A minibinder against a GGDEF domain-containing protein

The target is a GGDEF domain-containing protein from an unclassified Salinibacterium; the chain used may be one domain of it.

Target sequence: MTAVKTADPCISTEAISGGGALIRVDLTEIESKKAARQKLEAITAKAESLSARNANLRHLVVLLHGARLPESDLMPLAGRIAQSLHQHLETTRGAYVAVTALVDSPPVPPELLHERLLKLARCAPGMDPAVALSTQEIVGEEITQASVDEIV

Starting binder, 77 residues: SSRRPKIRNYVKNEELLEEVKEVLLGGDPILSKVFKEIKGASKEEIEKYLEKAKEEGYSENALRFIEIFKRSRELEE

The predicted pose of the binder on its target:
């Protein structure tokens, strides 16, 4: 099957060593909060599939990439989707998955992001199972530390 | 968001806040429930909570979390 055009090219997924997974959402061409919300709501099926394929999934990261919208518009959406996905997986699958929504503004080097994700995937879920962070918050510290700083 | 209760609203000592960070980094799903139940509690209420948590087999990390709140109240006396 070589030309499947039913997939949304703006959404990709990948496994992260053992306990993690990434959903990357390309918002480069999204110009309104409504369109962004609709795009983010469409990732639920991907999250279900990732959970179904990995019974040990403990961390799901949703990266909002390339957005033209200001961070002040995106952070509430990121928080909402993180909470919605966490609740959804628990309700429908009995799966306890911490969800971190990352607003990629400003962009960070791909190698640094990868390192942060690998370390997160090794951790137990933290106190806050649904958090929104900006990539600026993880330049100088691990995702778990940034999540802790949000609650402290 | 600004509506989320922050631990520093209930634990004022900076050294204890650093210990809170260590506990949170160690993780335990029960910590959110524990925080909600003890954040505004008196020293005596926390002591009773701690004894019950020990009986129920809470992790050492969760017990340390409770003890930090107890020590915070002791410092406020």
């Amino acid at each position: 099957m070589t030309a499947v055009k039913t997939a949304d090219p703006c959404i990709s997924t990948e496994a992260i060593s053992g306990g993690g997974a990434l959903i990357r959402v390309d918002l480069t061409e999204i110009e309104s909060k409504k369109a962004a919300r609709q795009k983010l709501e469409a990732i639920t099926a991907k999250a279900e599939s990732l959970s179904a394929r990995n019974a040990n999934l403990r961390h799901l990261v949703v990266l909002l990439h390339g957005a033209r919208l200001p961070e002040s518009d995106l952070m509430p959406l990121a928080g909402r989707i993180a909470q919605s996905l966490h609740q959804h997986l628990e309700t429908t699958r009995g799966a306890y998955v911490a969800v971190t929504a990352l607003v990629d503004s400003p962009p960070v080097p791909p190698e640094l992001l990868h390192e942060r994700l690998l370390k997160l995937a090794r951790c137990a879920p933290g106190m806050d199972p649904a958090v929104a962070l900006s990539t600026q918050e993880i330049v100088g510290e691990e995702i778990t530390q940034a999540s802790v700083d949000e609650i402290v | 968001s600004s509506r989320r209760p922050k631990i520093r609203n209930y634990v004022k000592n900076e050294e204890l806040l650093e210990e809170v960070k260590e506990v949170l980094l160690g993780g335990d799903p029960i910590l959110s429930k524990v925080f909600k139940e003890i954040k505004g509690a008196s020293k005596e209420e926390i002591e009773k909570y701690l004894e019950k948590a020990k009986e129920e087999g809470y992790s050492e990390n969760a017990l340390r979390f409770i003890e930090i709140f107890k020590r915070s109240r002791e410092l406020e006396e």

All structures and binding outcomes in this document are computational predictions; none has been measured in an experiment.

The first design makes three replacements in the starting binder: R to Y at position 3, in the N-terminal loop, and G to Q at position 27 and D to E at position 28, both in the loop between helices 1 and 2. Flagging this set: by prediction, probably tighter than the starting design, so it becomes the template. R3 has no lasting contact with the target. Y3 packs against target G79, R80 and Q83, and its side chain hydrogen-bonds to the backbone of target P76 and R80. Q27 now packs on target G126 and T144 and bonds to the G126 backbone, where G27 only grazed P125. E28 stays at the edge, much as D28 did. Nearby, binder S1 pairs backbone to backbone with target A132 and S2 bonds to target D128, while K6 gives up its packing on V152. Tyrosine can pack and hydrogen-bond at once, which may help at position 3, but the three changes arrive together and none can be credited alone.

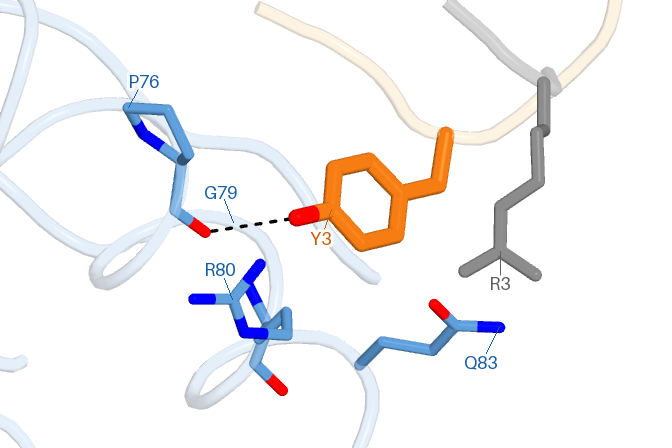
R to Y at binder position 3, old side chain gray and new one orange, with target residues P76, G79, R80 and Q83 in blue; the old binder is laid onto the new pose. Throughout, dashed lines are the polar contacts of just the one model drawn; the text counts only contacts that most of the models share.

The next design is L to V at position 31, in helix 2 of the binder. Predicted affinity for this variant goes down, and the template stands. In the template, L31 packs on target M127. The variant's modelled pose is too uncertain to say what V31 touches. Valine is a shorter nonpolar side chain, so a likely reading is that it fills the space beside M127 less well.

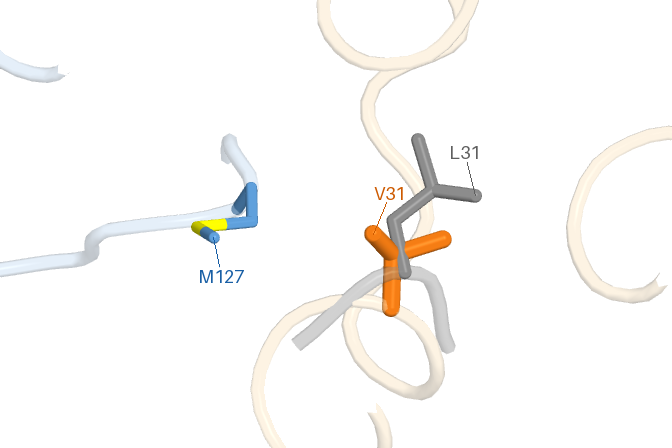
L to V at binder position 31, shown with target residue M127.

Here the replacement is K to A at position 21, in helix 1. It appears to leave predicted binding about where it was, so the template is kept. K21 lies along target V148 and V152; A21 only just reaches them, and binder I7 also loses its packing on V152. Those contacts are probably worth little, since removing most of the side chain costs nothing noticeable in the prediction.

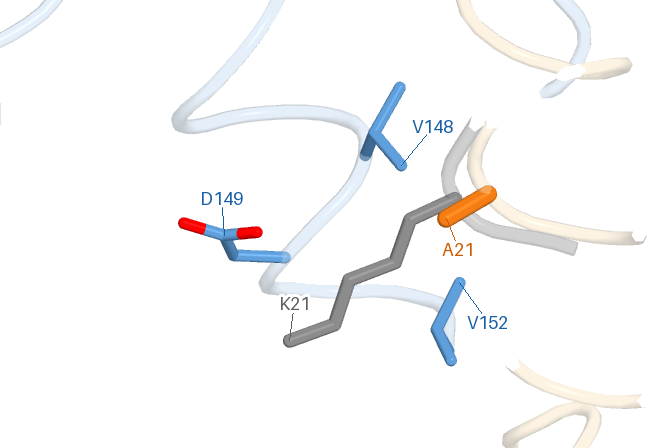
K to A at binder position 21, shown with target residues V148, D149 and V152.

Another design combines R to Y at position 8 in the N-terminal loop, K to R at position 21 in helix 1, and E to F at position 28 in the loop between helices 1 and 2. Flagging this trio: by prediction, probably far looser than the template, which is retained. In the template, R8 pairs with target V152 through its backbone, and its side chain also packs on V152 and bonds to that residue's backbone. K21 packs on V148 and V152, and E28 sits at the margin of P125, G126 and M127. The variant has no pose firm enough to show which of these survive. K to R preserves the positive charge, so it looks the mildest change on paper, but nothing here separates the three.

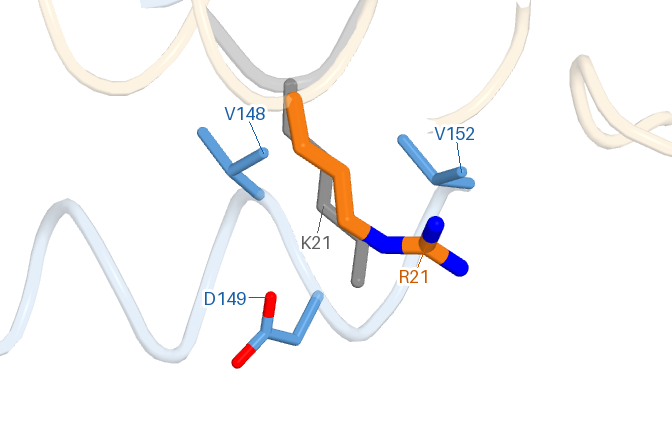
K to R at binder position 21, with the variant laid onto the earlier design's pose, beside target residues V148, D149 and V152.

The following design is P to A at position 29, in helix 2. Predicted affinity stays about the same, and the template does not change. P29 packs on target Y96 and P125; A29 keeps Y96 and drops P125. Both side chains are small and nonpolar, which probably explains why the swap matters so little.

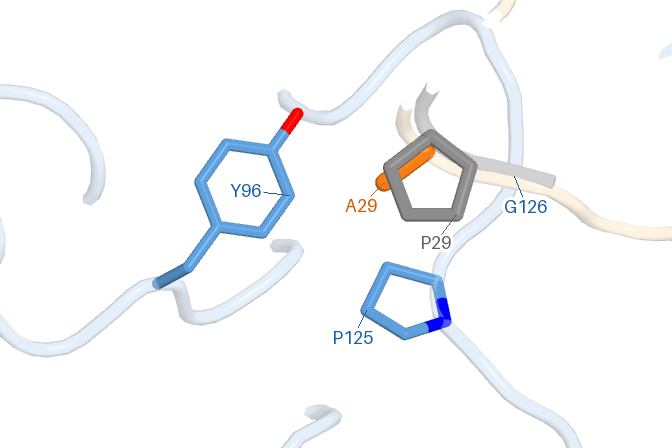
P to A at binder position 29, shown with target residues Y96, P125 and G126.

What is modelled next is another set of three: Y to S at position 3 in the N-terminal loop, L to V at position 25 in helix 1, and F to H at position 65 in helix 4. Together they appear to impair predicted binding badly, and the template stays. Y3 brings the packing and hydrogen bonds described earlier, L25 packs on target Q145 and V148, and F65 lies at the edge of M127. The new contacts cannot be read with any confidence. All three replacements give up nonpolar bulk, which may be the common problem, though the share due to each is unknown.

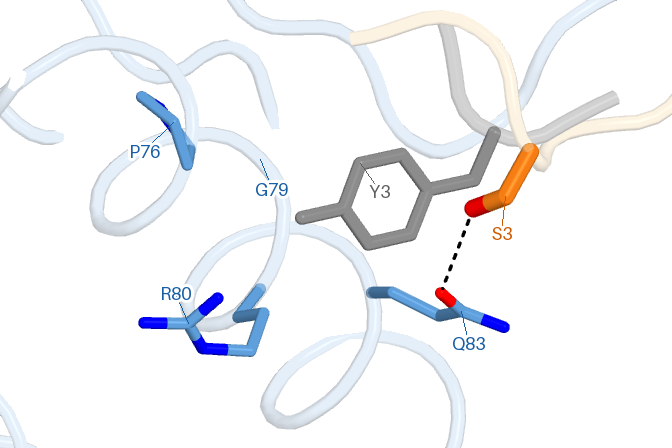
Y to S at binder position 3, shown with target residues P76, G79, R80 and Q83.

The design after that is K to N at position 6, in the N-terminal loop. Flagging it: by prediction, probably looser than the template, so it is set aside. The K6 side chain bonds to the backbone of target E150. N6 makes only glancing contact with I151. The neighbours shift too: S1 loses its backbone pairing with A132, S2 its bond to D128, and Y3 its bond to the P76 backbone, while P5 gains packing on I151. Asparagine is much shorter than lysine and may simply fail to reach.

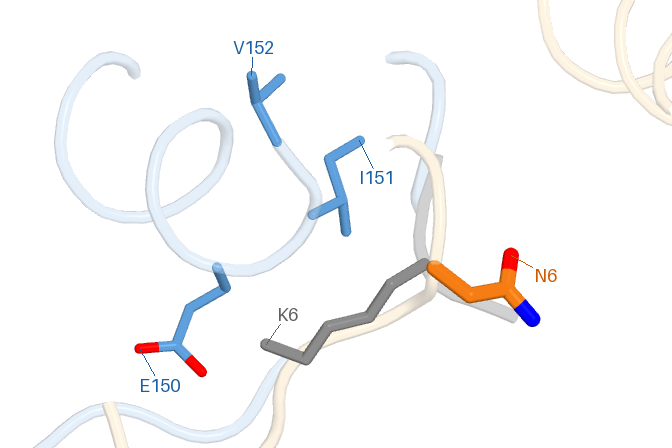
K to N at binder position 6, shown with target residues E150, I151 and V152.

Three replacements come together in this design: P to K at position 5 in the N-terminal loop, L to F at position 17 in helix 1, and F to Y at position 35 in helix 2. Predicted affinity falls steeply, and the template remains. P5 lightly touches target I151, L17 packs on V152, and F35 packs on M127. The variant's placement is too doubtful to trace what becomes of them. P5K puts a charge beside a nonpolar residue, a possible cost, but the damage cannot be divided among the three.

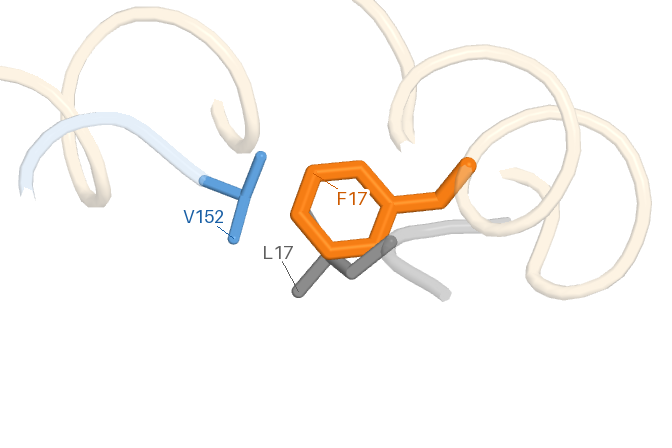
L to F at binder position 17, shown with target residue V152.

The next replacement is R to V at position 4, in the N-terminal loop. It appears to enhance predicted binding, and this design becomes the template. R4 forms a salt bridge with target D128 and packs on D128 and P129. V4 has no charge to offer; it packs on D128 and I151 instead. Y3 also resettles: it gains packing on and a hydrogen bond to target Q87, plus a backbone bond to D128, and gives up its bond to P76 and its packing on G79 and R80. A nonpolar side chain may suit the ground near I151 better than a charged one, even at the price of the salt bridge.

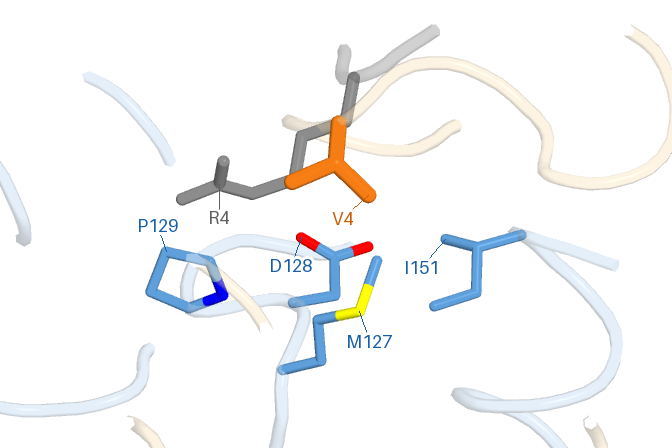
R to V at binder position 4, shown with target residues M127, D128, P129 and I151.

This design carries Y to F at position 3 in the N-terminal loop, K to Q at position 21 in helix 1, and F to Q at position 65 in helix 4. Flagging the set: by prediction, probably far looser than the template, which is kept. Y3 packs on target Q83, Q87, P129 and A130, bonds to Q87, and pairs through its backbone with A130. K21 packs on V148 and V152, and F65 packs on M127. The variant has no dependable pose. Phenylalanine lacks the tyrosine hydroxyl and so cannot keep the side-chain bond to Q87, but how much that matters beside the other two changes is unknown.

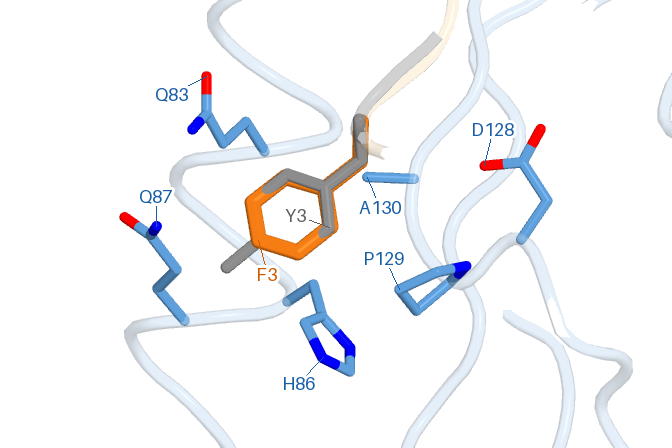
Y to F at binder position 3, shown with target residues Q83, H86, Q87, D128, P129 and A130.

Position 65 in helix 4 is then changed alone, F to I. Predicted affinity goes down, and the template holds. F65 packs on target M127; I65 keeps no lasting contact with the target. Isoleucine is nonpolar as well, so the loss probably lies in the size and flat ring of phenylalanine.

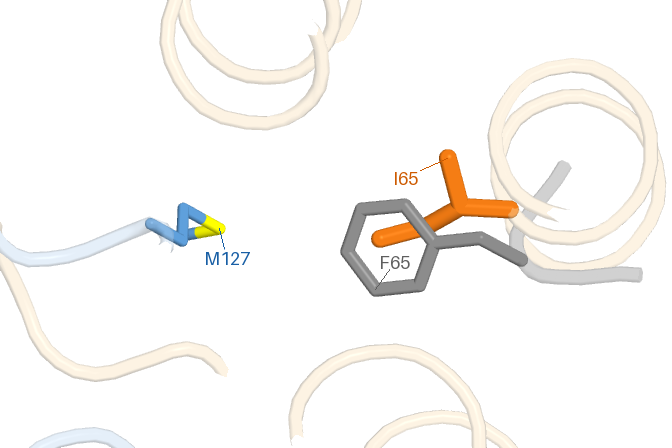
F to I at binder position 65, shown with target residue M127.

Next comes R to S at position 8, in the N-terminal loop. The replacement appears to enhance predicted binding, and the design becomes the template. This is not what the direct contacts would suggest. The R8 side chain packs on target V152 and bonds to its backbone, whereas S8 merely brushes I151 and V152. Elsewhere K6 gains packing on I151 and Q27 on C123, while V4 loses its packing on I151. These modest shifts do not clearly account for the gain.

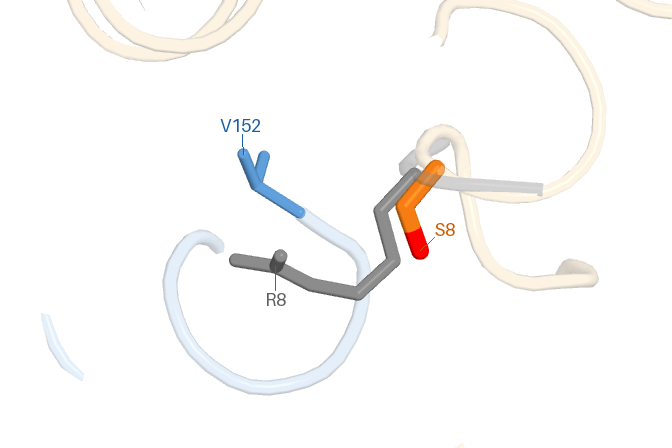
R to S at binder position 8, shown with target residue V152.

The replacement now is L to A at position 24, in helix 1. Flagging it: by prediction, probably looser than the template, which stays in place. L24 packs on target M127, V148 and I151, and A24 keeps only V148. I7 picks up packing on I151, but Q27 loses its bond to the G126 backbone. Alanine is probably too small to cover the nonpolar surface that leucine does.

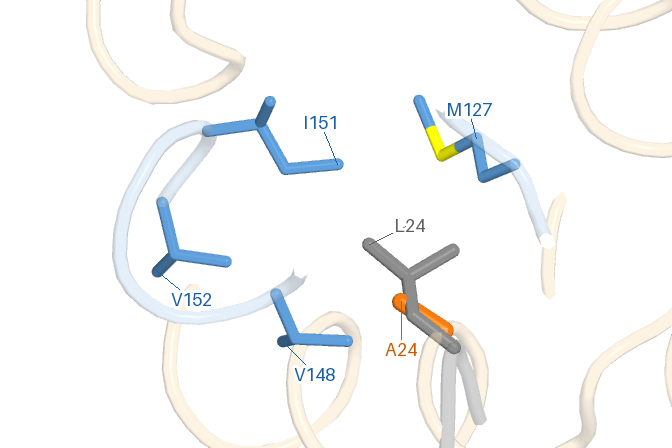
L to A at binder position 24, shown with target residues M127, V148, I151 and V152.

Another single replacement is S to N at position 2, in the N-terminal loop. Predicted affinity goes down, and the template is unchanged. S2 bonds to target D128; N2 finds no stable partner. S1 loses its backbone bonds to A132 and E150, and Y3 its bond to Q87. Asparagine is polar too, so its larger size may be what disturbs this stretch.

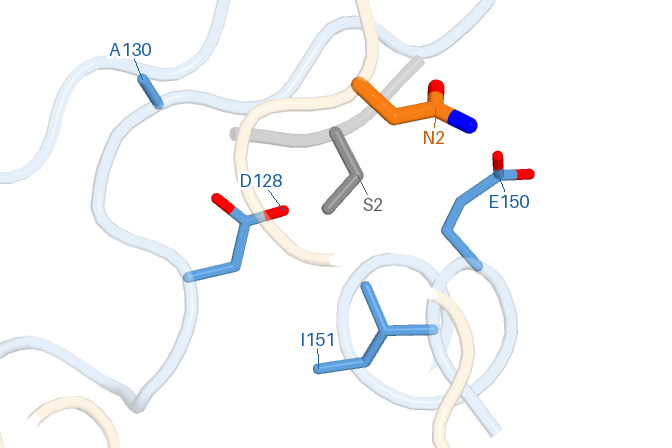
S to N at binder position 2, shown with target residues D128, A130, E150 and I151.

The design that follows is G to Q at position 26, in the loop between helices 1 and 2. It appears to enhance predicted binding and becomes the template. Neither G26 nor Q26 holds any steady contact with the target. The differences lie elsewhere: V4 packs on I151 again, E28 pairs backbone to backbone with P125, and K21 loses its packing on V148. Any benefit must be indirect, and the contacts do not show how it arises.

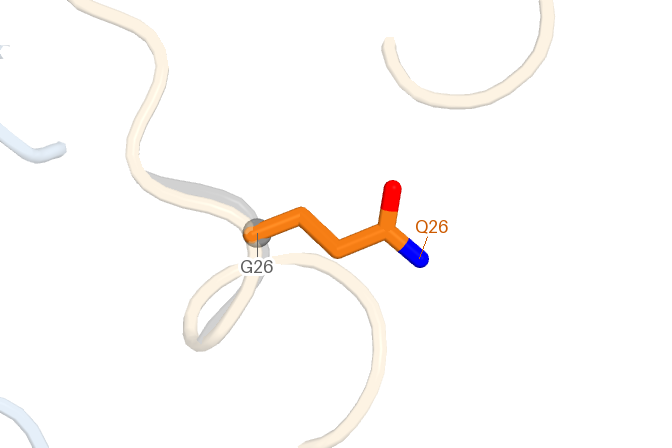
G to Q at binder position 26, where no target residue is close enough to be drawn.

Position 21 in helix 1 is revisited with K to I. Flagging it: by prediction, probably looser than the template, which is kept. K21 packs on target V152, while I21 packs on both V148 and V152, and S8 gains a bond to the V152 backbone. The contacts grow while the predicted affinity drops, so they do not explain the result.

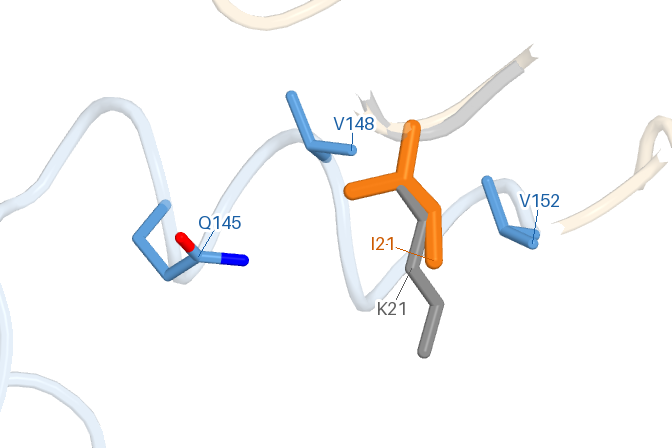
K to I at binder position 21, shown with target residues Q145, V148 and V152.

The best design overall is therefore the one with Y3, V4, S8, Q26, Q27 and E28, and it is predicted to bind far more tightly than the starting binder.

Final binder: SSYVPKISNYVKNEELLEEVKEVLLQQEPILSKVFKEIKGASKEEIEKYLEKAKEEGYSENALRFIEIFKRSRELEE

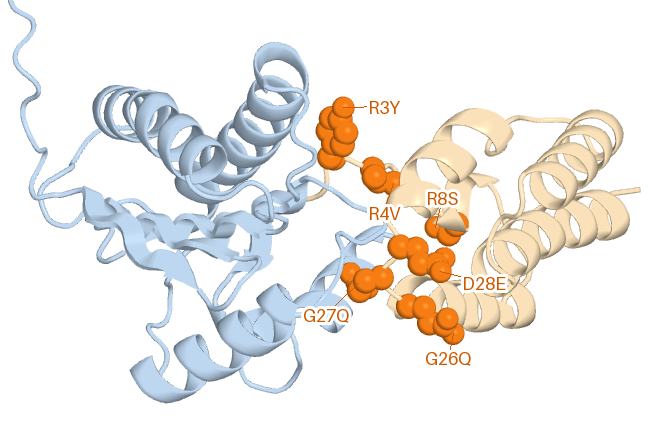
The whole final complex, target pale blue and binder pale orange, with the side chains that differ from the start as orange spheres.

For this target, the predictions favor a binder that works on two fronts. The first is its N-terminal loop, which runs along target residues 128 to 132 and 150 to 152 and bonds largely to their backbone. Position 2 wants a small serine, and position 6 a lysine long enough to reach the E150 backbone. Position 4 does better with nonpolar valine than with arginine, despite D128 nearby. Position 8 favors serine over arginine, for reasons the contacts leave open. Tyrosine looks well suited to position 3, since it both packs and hydrogen-bonds, but it was only ever changed alongside other residues, so that preference is less certain.

The second front is nonpolar, centred on target M127, V148 and I151. Leucine at positions 24 and 31 and phenylalanine at 65 each lose predicted affinity when cut down singly, so full-sized side chains belong there. L17, L25 and F35 also pack on the target, but were altered only within sets that fared badly; keeping them is prudent rather than proven. Position 29 tolerates proline or alanine.

More contact is not always better. At position 21, alanine matches lysine in an earlier template, yet isoleucine is predicted to do worse in a later one while touching more of the target. In the loop between helices 1 and 2, glutamine at 26 helps without touching the target, while Q27 and E28 came in with Y3 and cannot be judged separately. What to avoid, on these predictions, is trimming the side chains that cover M127, shortening K6, or enlarging S2.